# Designing a minibinder for a VOC family protein

The target is a VOC family protein from Eubacteriales, possibly one domain of it.

Target sequence: MDKLGSSEIVKIGIVVDDIEKAAEKFREIFPLDQELTVRRPNPDQAVQEGRYQNFRGQPVRAKLKSLLVPLEPVYLEVLEPCGDDPSPWKEFLDKNGPGVCFISFYIDGFEQTLQFMENHQMPPVFIEEKGFERYAYFDTLAELGVTLEVKERKQR

Starting minibinder: MTPEEKERLIARAERLVVEAEAYMEEARRVGPSNGELAKAVLLYKNRLNLILEMFYQGTLPIEELLDKVEETIRQFFEVEAEAARQ

In silico complex, binder last:
């Protein structure tokens, strides 16, 4: 693998400290024809086999509120970390305040992509397996100015 | 709806998105070299990806999933046909 498997941004990730207030402001500013609905984490979700979050080599259980803002041609995902659990979003918010955290790409060959980025000295810092998808964040902020997220493209 | 029926419906929607995005990329590759088709491919792939993400995050009910995917694909075909007429 000589290059990342995509140059097409699919979404931009933004971290905020008050997502309900952010949702109100997005409704005021943008001509949106969809309702903006904040998703809350399910506190009673049972642990399922094969699902995990790993942040900087440690298993974590980060929970987020999230909001999808249907801007075009690239939609936004707005996130508020819940509580004090370690996570890339909590780390970003604590260090920088609200802001653009990541840009996202679909790729084929997830393990090969992890190795490719590690070979470039920008190793994965966060990996989550959700069952229906797997994605990673890389240590790219110093070199690229933004965190890259890759999402594993759906297989059959 | 049973869990098995939900799984089949979800899998059907996911397959439609995969197939539609593959079609859109092929259409962009072999179609007119003007920017209108390239912009439409970008826009409609974004809309399909957003629909799936809304569903996975629980802000789009399963009852609306297939209809929104199919309508979005239908809208792309209309834009593709318009672009071909120039």
């Amino acid at each position: 693998m000589d290059k990342l498997g995509s140059s097409e941004i699919v979404k931009i990730g933004i971290v905020v400290d008050d997502i309900e207030k952010a949702a109100e402001k997005f409704r005021e500013i943008f001509p949106l024809d969809q309702e903006l609905t904040v998703r809350r984490p399910n506190p009673d979700q049972a642990v399922q086999e094969g699902r995990y979050q790993n942040f900087r080599g440690q298993p974590v259980r980060a929970k987020l509120k999230s909001l999808l803002v249907p801007l075009e041609p690239v939609y936004l995902e707005v996130l508020e970390p819940c509580g004090d659990d370690p996570s890339p979003w909590k780390e970003f918010l604590d260090k920088n305040g609200p802001g653009v955290c990541f840009i996202s790409f679909y790729i084929d060959g997830f393990e090969q992509t992890l190795q490719f980025m590690e070979n470039h000295q920008m190793p994965p810092v966060f990996i989550e397996e959700k069952g229906f998808e797997r994605y990673a964040y890389f240590d790219t902020l110093a070199e690229l100015g933004v965190t890259l997220e890759v999402k594993e493209r759906k297989q059959r | 709806m049973t869990p098995e029926e939900k799984e089949r419906l979800i899998a059907r929607a996911e397959r439609l998105v995969v197939e539609a995005e593959a079609y859109m990329e092929e259409a962009r590759r072999v179609g007119p070299s003007n920017g209108e088709l390239a912009k439409a491919v970008l826009l409609y792939k974004n809309r399909l990806n957003l629909i799936l993400e809304m569903f996975y995050q629980g802000t789009l009910p399963i009852e609306e999933l297939l209809d929104k995917v199919e309508e979005t694909i239908r809208q792309f075909f209309e834009v593709e046909a318009e672009a071909a007429r120039q």

Every structure and binding outcome described here is computed, not measured.

## Helix 2 and its neighbor, helix 1

Step 1 makes two replacements in the binder's helix 2, p.Lys45His and p.Glu53Tyr, and modelling suggests poorer binding than for the incumbent, the best design so far. Lys45 forms a salt bridge with target Glu8, whereas His45 has no lasting partner. Tyr53 lies against target Leu68 and Phe132 and hydrogen-bonds to Glu77, but forfeits the glutamate's salt bridge with target Lys11. The lost charge pairs may outweigh the new aromatic contacts.

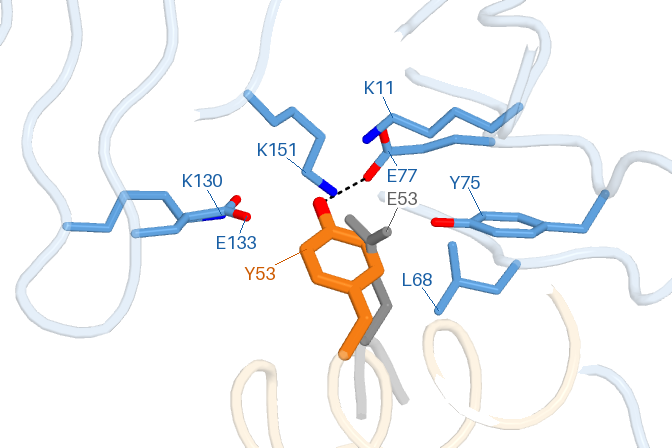
The p.Glu53Tyr site near target Lys11, Leu68, Tyr75 and Glu77, with the old side chain gray, the new one orange and target residues blue. Dashes in these pictures mark polar contacts in a single prediction; only those that persist from model to model count as bonds in the text.

Step 2 pairs p.Glu53Leu with p.Gln57Glu, and predicted engagement falls sharply, leaving no reliable binding geometry. Leucine cannot reproduce Glu53's bonds to target Lys11 and Tyr75. Gln57 hydrogen-bonds to target Ser66 and Glu77, so a glutamate here could bring two negative charges together.

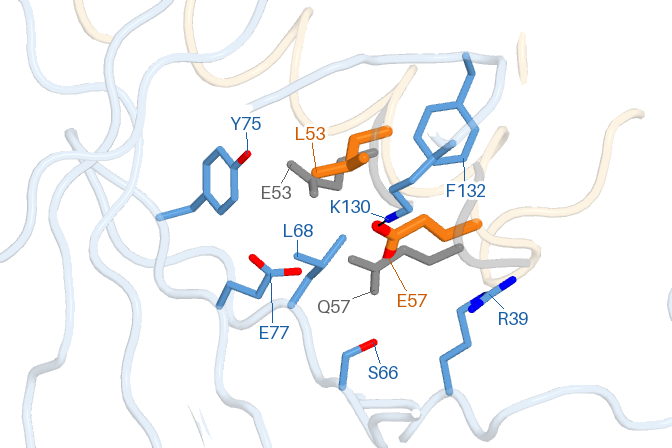
The p.Gln57Glu and p.Glu53Leu sites with target Arg39, Ser66, Leu68, Tyr75 and Glu77.

With p.Glu14Tyr and p.Glu25Ala in helix 1, the binder of step 3 is predicted to bind about as before. Position 14 loses its salt bridge with target Lys154, and the tyrosine only grazes target Phe132. Alanine removes a negative charge near target Glu8, while binder Glu21 and Asn49 find target Arg153. These changes may offset one another, and the incumbent stays.

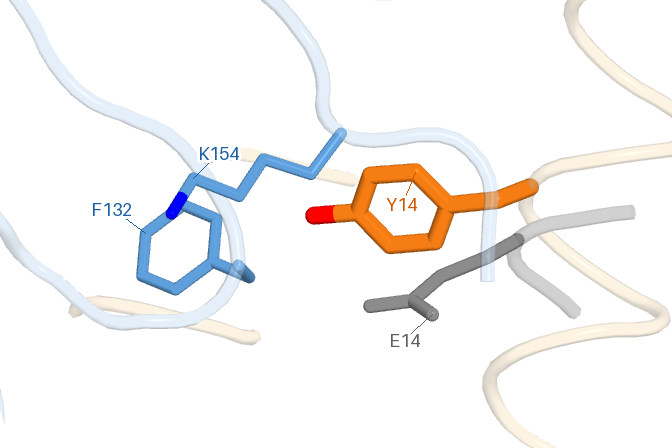
The p.Glu14Tyr site with target Phe132 and Lys154.

## Along the binding face of helix 2

After p.Asn49Met and p.Leu50Ser in step 4, the binder is expected to bind far more loosely, and the complex cannot be modelled with confidence. Asn49 only brushes the target, but Leu50 rests on a nonpolar patch formed by target Leu68, Pro70 and Tyr75. A small, polar serine would cover that patch poorly, although methionine's share in the result is unknown.

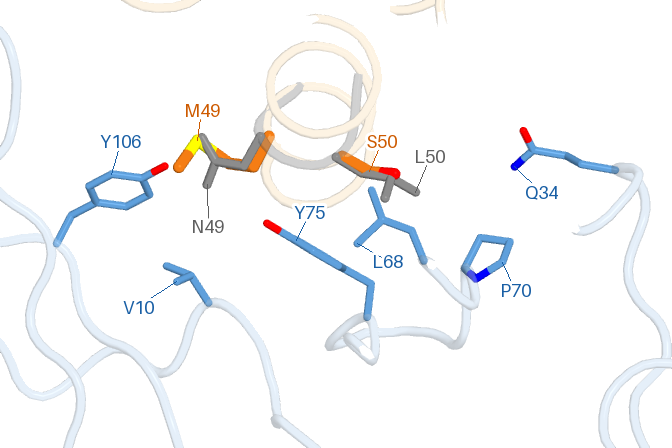
The p.Leu50Ser and p.Asn49Met sites with target Val10, Leu68, Pro70, Tyr75 and Tyr106.

For step 5, p.Lys45Glu with p.Leu50Glu, predicted binding deteriorates greatly relative to the incumbent, and no dependable arrangement emerges. In the old geometry, binder Glu45 would face target Glu8, turning attraction into repulsion. Binder Glu50 would press a charge against the nonpolar patch, where shedding water is costly.

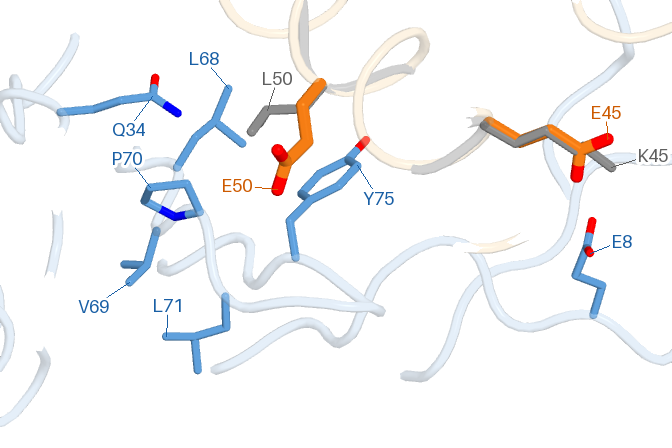
The p.Leu50Glu and p.Lys45Glu variant laid onto the earlier pose, with target Glu8, Leu68, Pro70 and Tyr75.

Modelling p.Leu43Glu and p.Asn46Val in step 6 suggests much poorer binding, with the binder's placement uncertain. Leu43 leans on target Glu72, which could repel an incoming glutamate. Asn46 sits against target Pro73 and Val74 and hydrogen-bonds to the backbone of Tyr75. Valine is similar in size, but its side chain cannot make that bond.

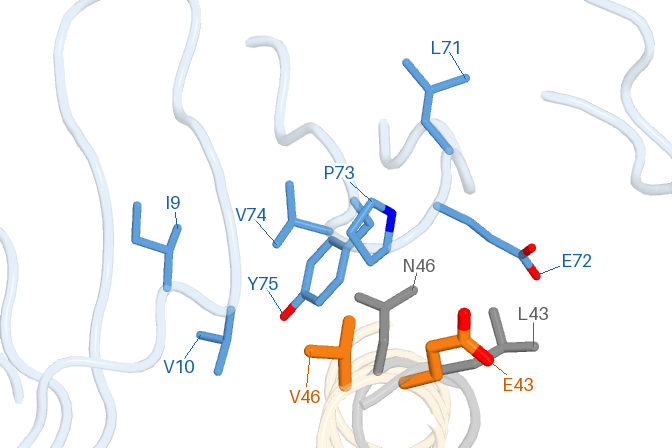
The p.Asn46Val and p.Leu43Glu sites with target Glu72, Pro73, Val74 and Tyr75.

Step 7 combines p.Leu43Ala, p.Asn49Arg, p.Glu53Lys and p.Gln57Arg, and predicted engagement is greatly reduced. The binder adopts a different pose: Lys53 meets target Gln34, Arg57 pairs with target Asp33, Ala43 skims target Thr37, and Arg49 has no stable contact. Added positive charge near target Lys11 and Arg39 may disfavor the original arrangement, but no single replacement can be blamed.

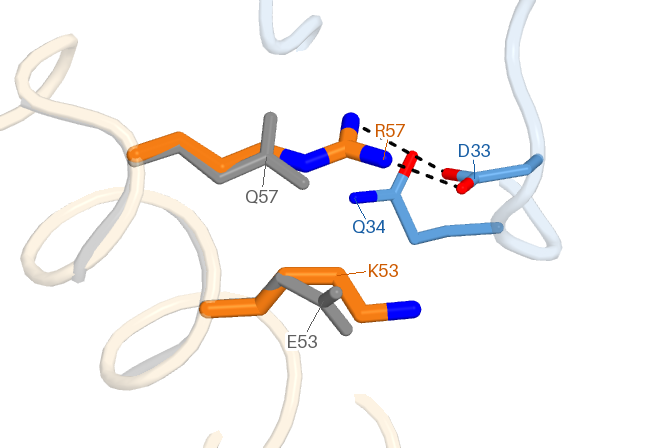
The p.Glu53Lys and p.Gln57Arg sites with target Asp33 and Gln34, the old binder laid onto the new pose.

Carrying p.Arg47Tyr and p.Gln57His, the binder of step 8 is predicted to bind far less readily and has no trustworthy pose. Tyrosine cannot supply Arg47's salt bridge with target Glu72. Histidine's rigid ring may also fit less easily than glutamine among target Arg39, Ser66 and Glu77.

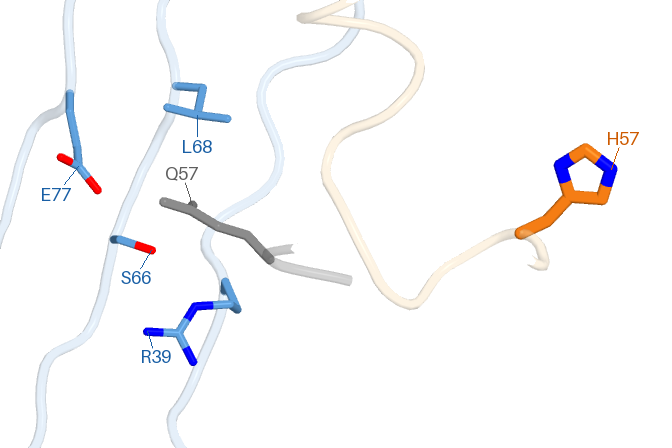
The p.Gln57His site with target Arg39, Ser66, Leu68 and Glu77, the variant laid onto the earlier pose.

After p.Glu53Leu and p.Gln57Lys in step 9, binding is expected to be much looser, again without a credible complex. Lysine might pair with target Glu77, but would also approach target Arg39. Since Leu53 fares badly with either charge at position 57, losing Glu53's polar bonds is a plausible common cause.

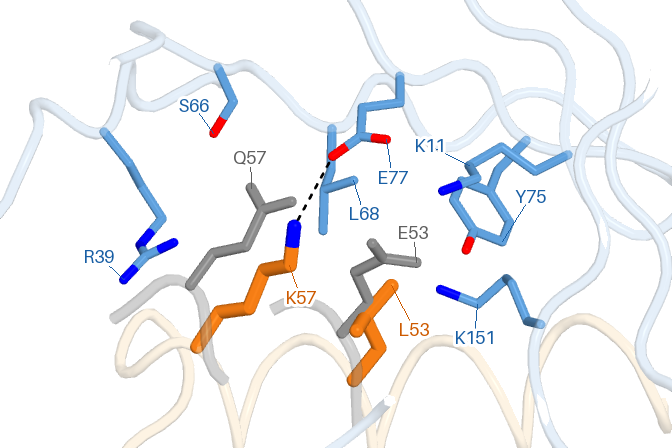
The p.Gln57Lys and p.Glu53Leu sites with target Lys11, Arg39, Tyr75 and Glu77.

For step 10, p.Asn49His with p.Ile62Val, predicted binding improves relative to the incumbent. Where Asn49 makes only glancing contact, the histidine ring settles against target Val10 and Tyr106. Position 62, in helix 3, has no lasting target contact either way. Elsewhere, binder Val18 meets target Arg156 and binder Arg28 pairs with target Glu8. The flat ring's fit is a plausible source of the gain, though it is not tested alone. Both replacements enter the incumbent.

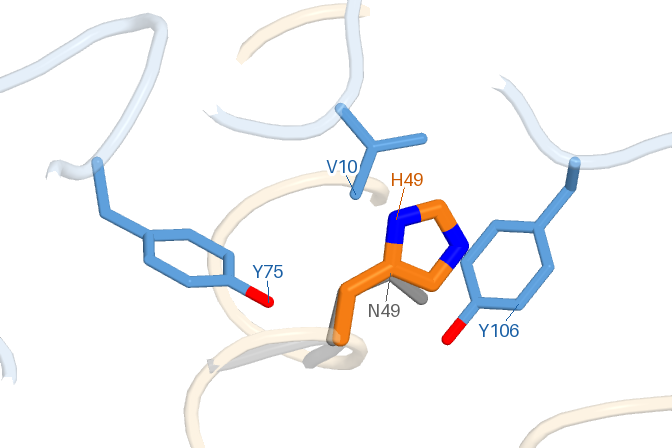
The p.Asn49His site with target Val10, Tyr75 and Tyr106.

## The end of helix 2 and the following loop

Modelling p.Val18Glu and p.Gln57His in step 11 suggests poorer binding. Glu18, in helix 1, loses valine's contact with target Arg156 and forms no salt bridge in return. His57 stays against target Arg39 and Leu68 and keeps the hydrogen bond to Ser66, but lacks the one to Glu77. Histidine can therefore be accommodated here, and either replacement could account for the decline.

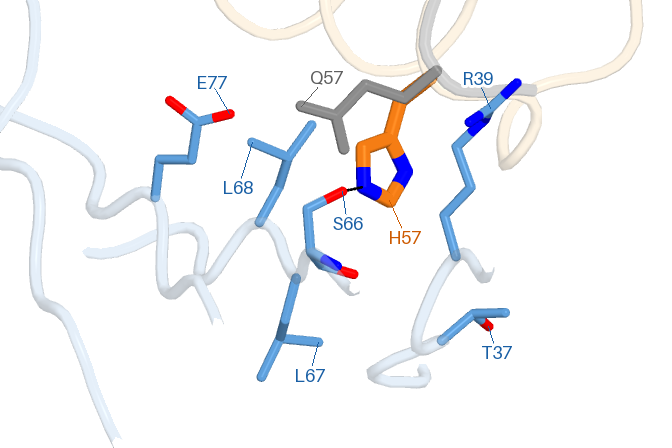
The p.Gln57His site with target Arg39, Ser66, Leu68 and Glu77.

Step 12 shortens two side chains through p.Glu14Asp and p.Gln57Ser, and predicted engagement is comparable to the incumbent's. Asp14 preserves the salt bridge with target Lys154. Ser57 gives up glutamine's hydrogen bonds to target Ser66 and Glu77, while its backbone bonds to target Arg39. The glutamine side chain thus appears dispensable, although neither replacement is retained.

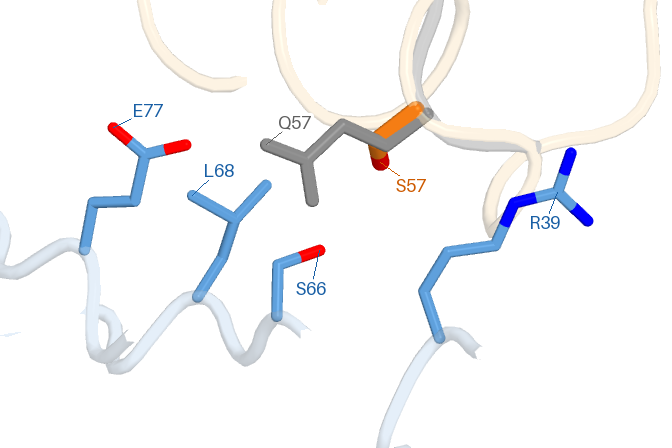
The p.Gln57Ser site with target Arg39, Ser66, Leu68 and Glu77.

With p.Leu50Met and the loop replacement p.Thr59Asn, the binder of step 13 is predicted to bind less readily. Met50 still reaches target Pro70 and Tyr75 but loses Leu68, and binder Glu53 loses a salt bridge with target Lys151. Asn59 keeps contact with target Thr37 and adds a hydrogen bond to its backbone. Leucine's branched shape may matter as well as its hydrophobicity.

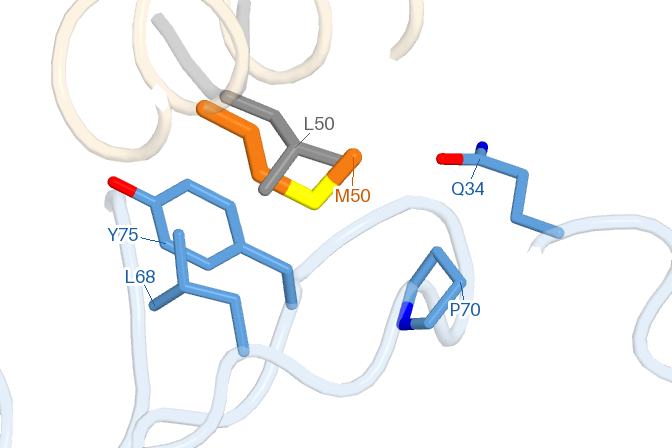
The p.Leu50Met site with target Leu68, Pro70 and Tyr75.

## Helix 2 against the target's loops and strands

After p.Leu42Ser and p.Arg47Tyr in step 14, the binder is expected to bind much more loosely. Leu42 rests on target Pro73, which serine scarcely reaches. Tyr47 contacts target Glu72, but offers a neutral hydrogen bond in place of a salt bridge, and binder Glu53 loses its bond to target Tyr75. Both Tyr47 variants fare badly, consistent with a preference for positive charge here, though each carries another replacement.

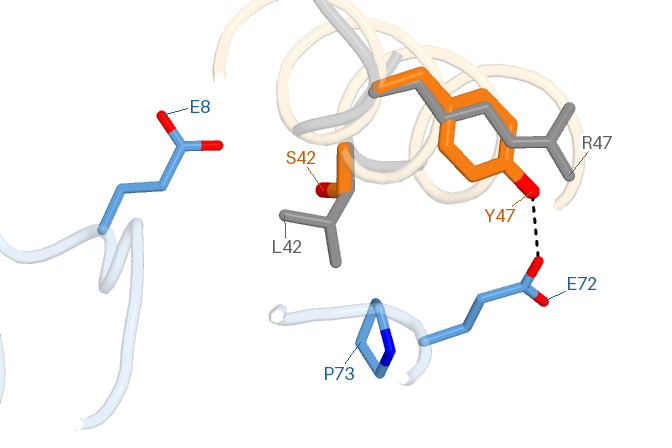
The p.Arg47Tyr and p.Leu42Ser sites with target Glu8, Glu72 and Pro73.

For step 15, p.Ala20Gly with p.Leu42Phe, predicted binding improves on the incumbent. Phenylalanine extends leucine's contact with target Pro73 to Glu8 and Val74. Nearby, binder Asn46 trades packing on Pro73 for target Val10 and gains a hydrogen bond to the backbone of target Ile9. Position 20, in helix 1, has no persistent target contact. The broader ring is the likelier contributor, but the replacements are tested together and both carry forward.

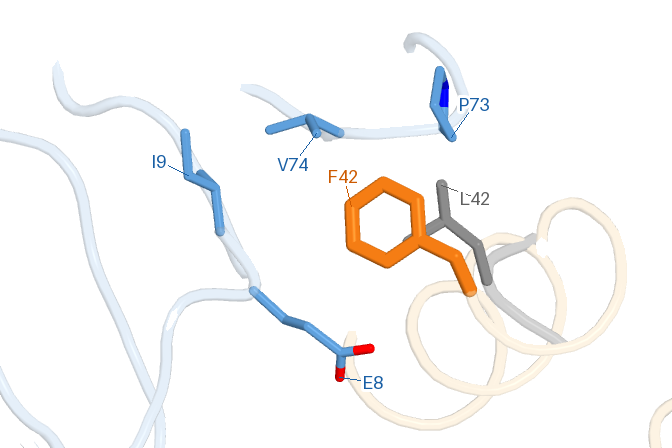
The p.Leu42Phe site with target Glu8, Ile9, Pro73 and Val74.

Modelling p.Glu53Asp, p.Met54Leu, p.Gln57Asn and p.Lys68Arg in step 16 suggests better binding, and all four are kept. Asp53 retains the salt bridges with target Lys11 and Lys151 and the hydrogen bond to Tyr75. It escapes the like charge of target Glu77, though it now lies near Glu133. Leu54 meets target Leu68 as methionine does, and Arg68 in helix 3 only grazes target Gln34.

Asn57 gives up target Ser66, Leu68 and Glu77 but stays against Arg39, to which the backbone of binder Gly58 now also bonds. Binder His49 gains target Tyr75, while binder Thr59 leaves target Thr37. Shorter side chains may let the helix sit more snugly, but the contacts do not single out a cause.

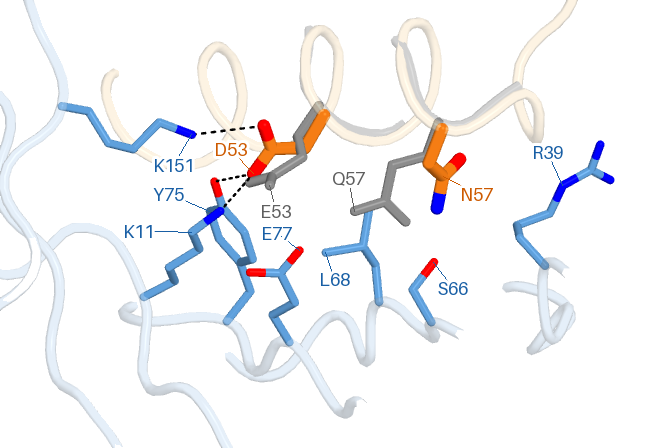
The p.Glu53Asp and p.Gln57Asn sites with target Lys11, Arg39, Tyr75, Glu77 and Lys151.

## The whole interface

The design from step 16 is the best overall, with a confidently modelled interface and far better predicted binding than the start. It combines the replacements of steps 10, 15 and 16.

Final minibinder: MTPEEKERLIARAERLVVEGEAYMEEARRVGPSNGELAKAVFLYKNRLHLILDLFYNGTLPVEELLDRVEETIRQFFEVEAEAARQ

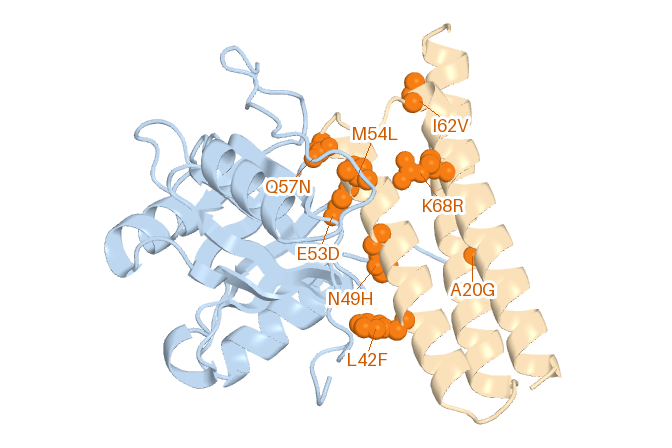
The final complex, with the target pale blue, the binder pale orange and side chains that differ from the start as orange spheres.

The predictions favor a binder whose helix 2 carries the interface. At its center, they favor leucine at position 50 over target Leu68, Pro70 and Tyr75, with a nonpolar neighbor at 54. Rings suit two flanking sites: Phe42 against target Pro73 and Val74, and His49 against target Val10, Tyr75 and Tyr106.

Around this packing, the favored designs keep Asn46 bonded to the target's backbone, an acid at 53 facing target Lys11 and Lys151, and Lys45 and Arg47 facing target Glu8 and Glu72. Position 57 accepts a small, neutral polar residue beside target Arg39, while helix 1's contact with target Lys154 appears more negotiable.

Although replacements are always tested in combination, the predictions argue against a polar or charged residue at 50, a small one at 42, a charge at 57, an acid at 43 beside a nonpolar 46, and loss of the complementary charges at 45, 47 and 53.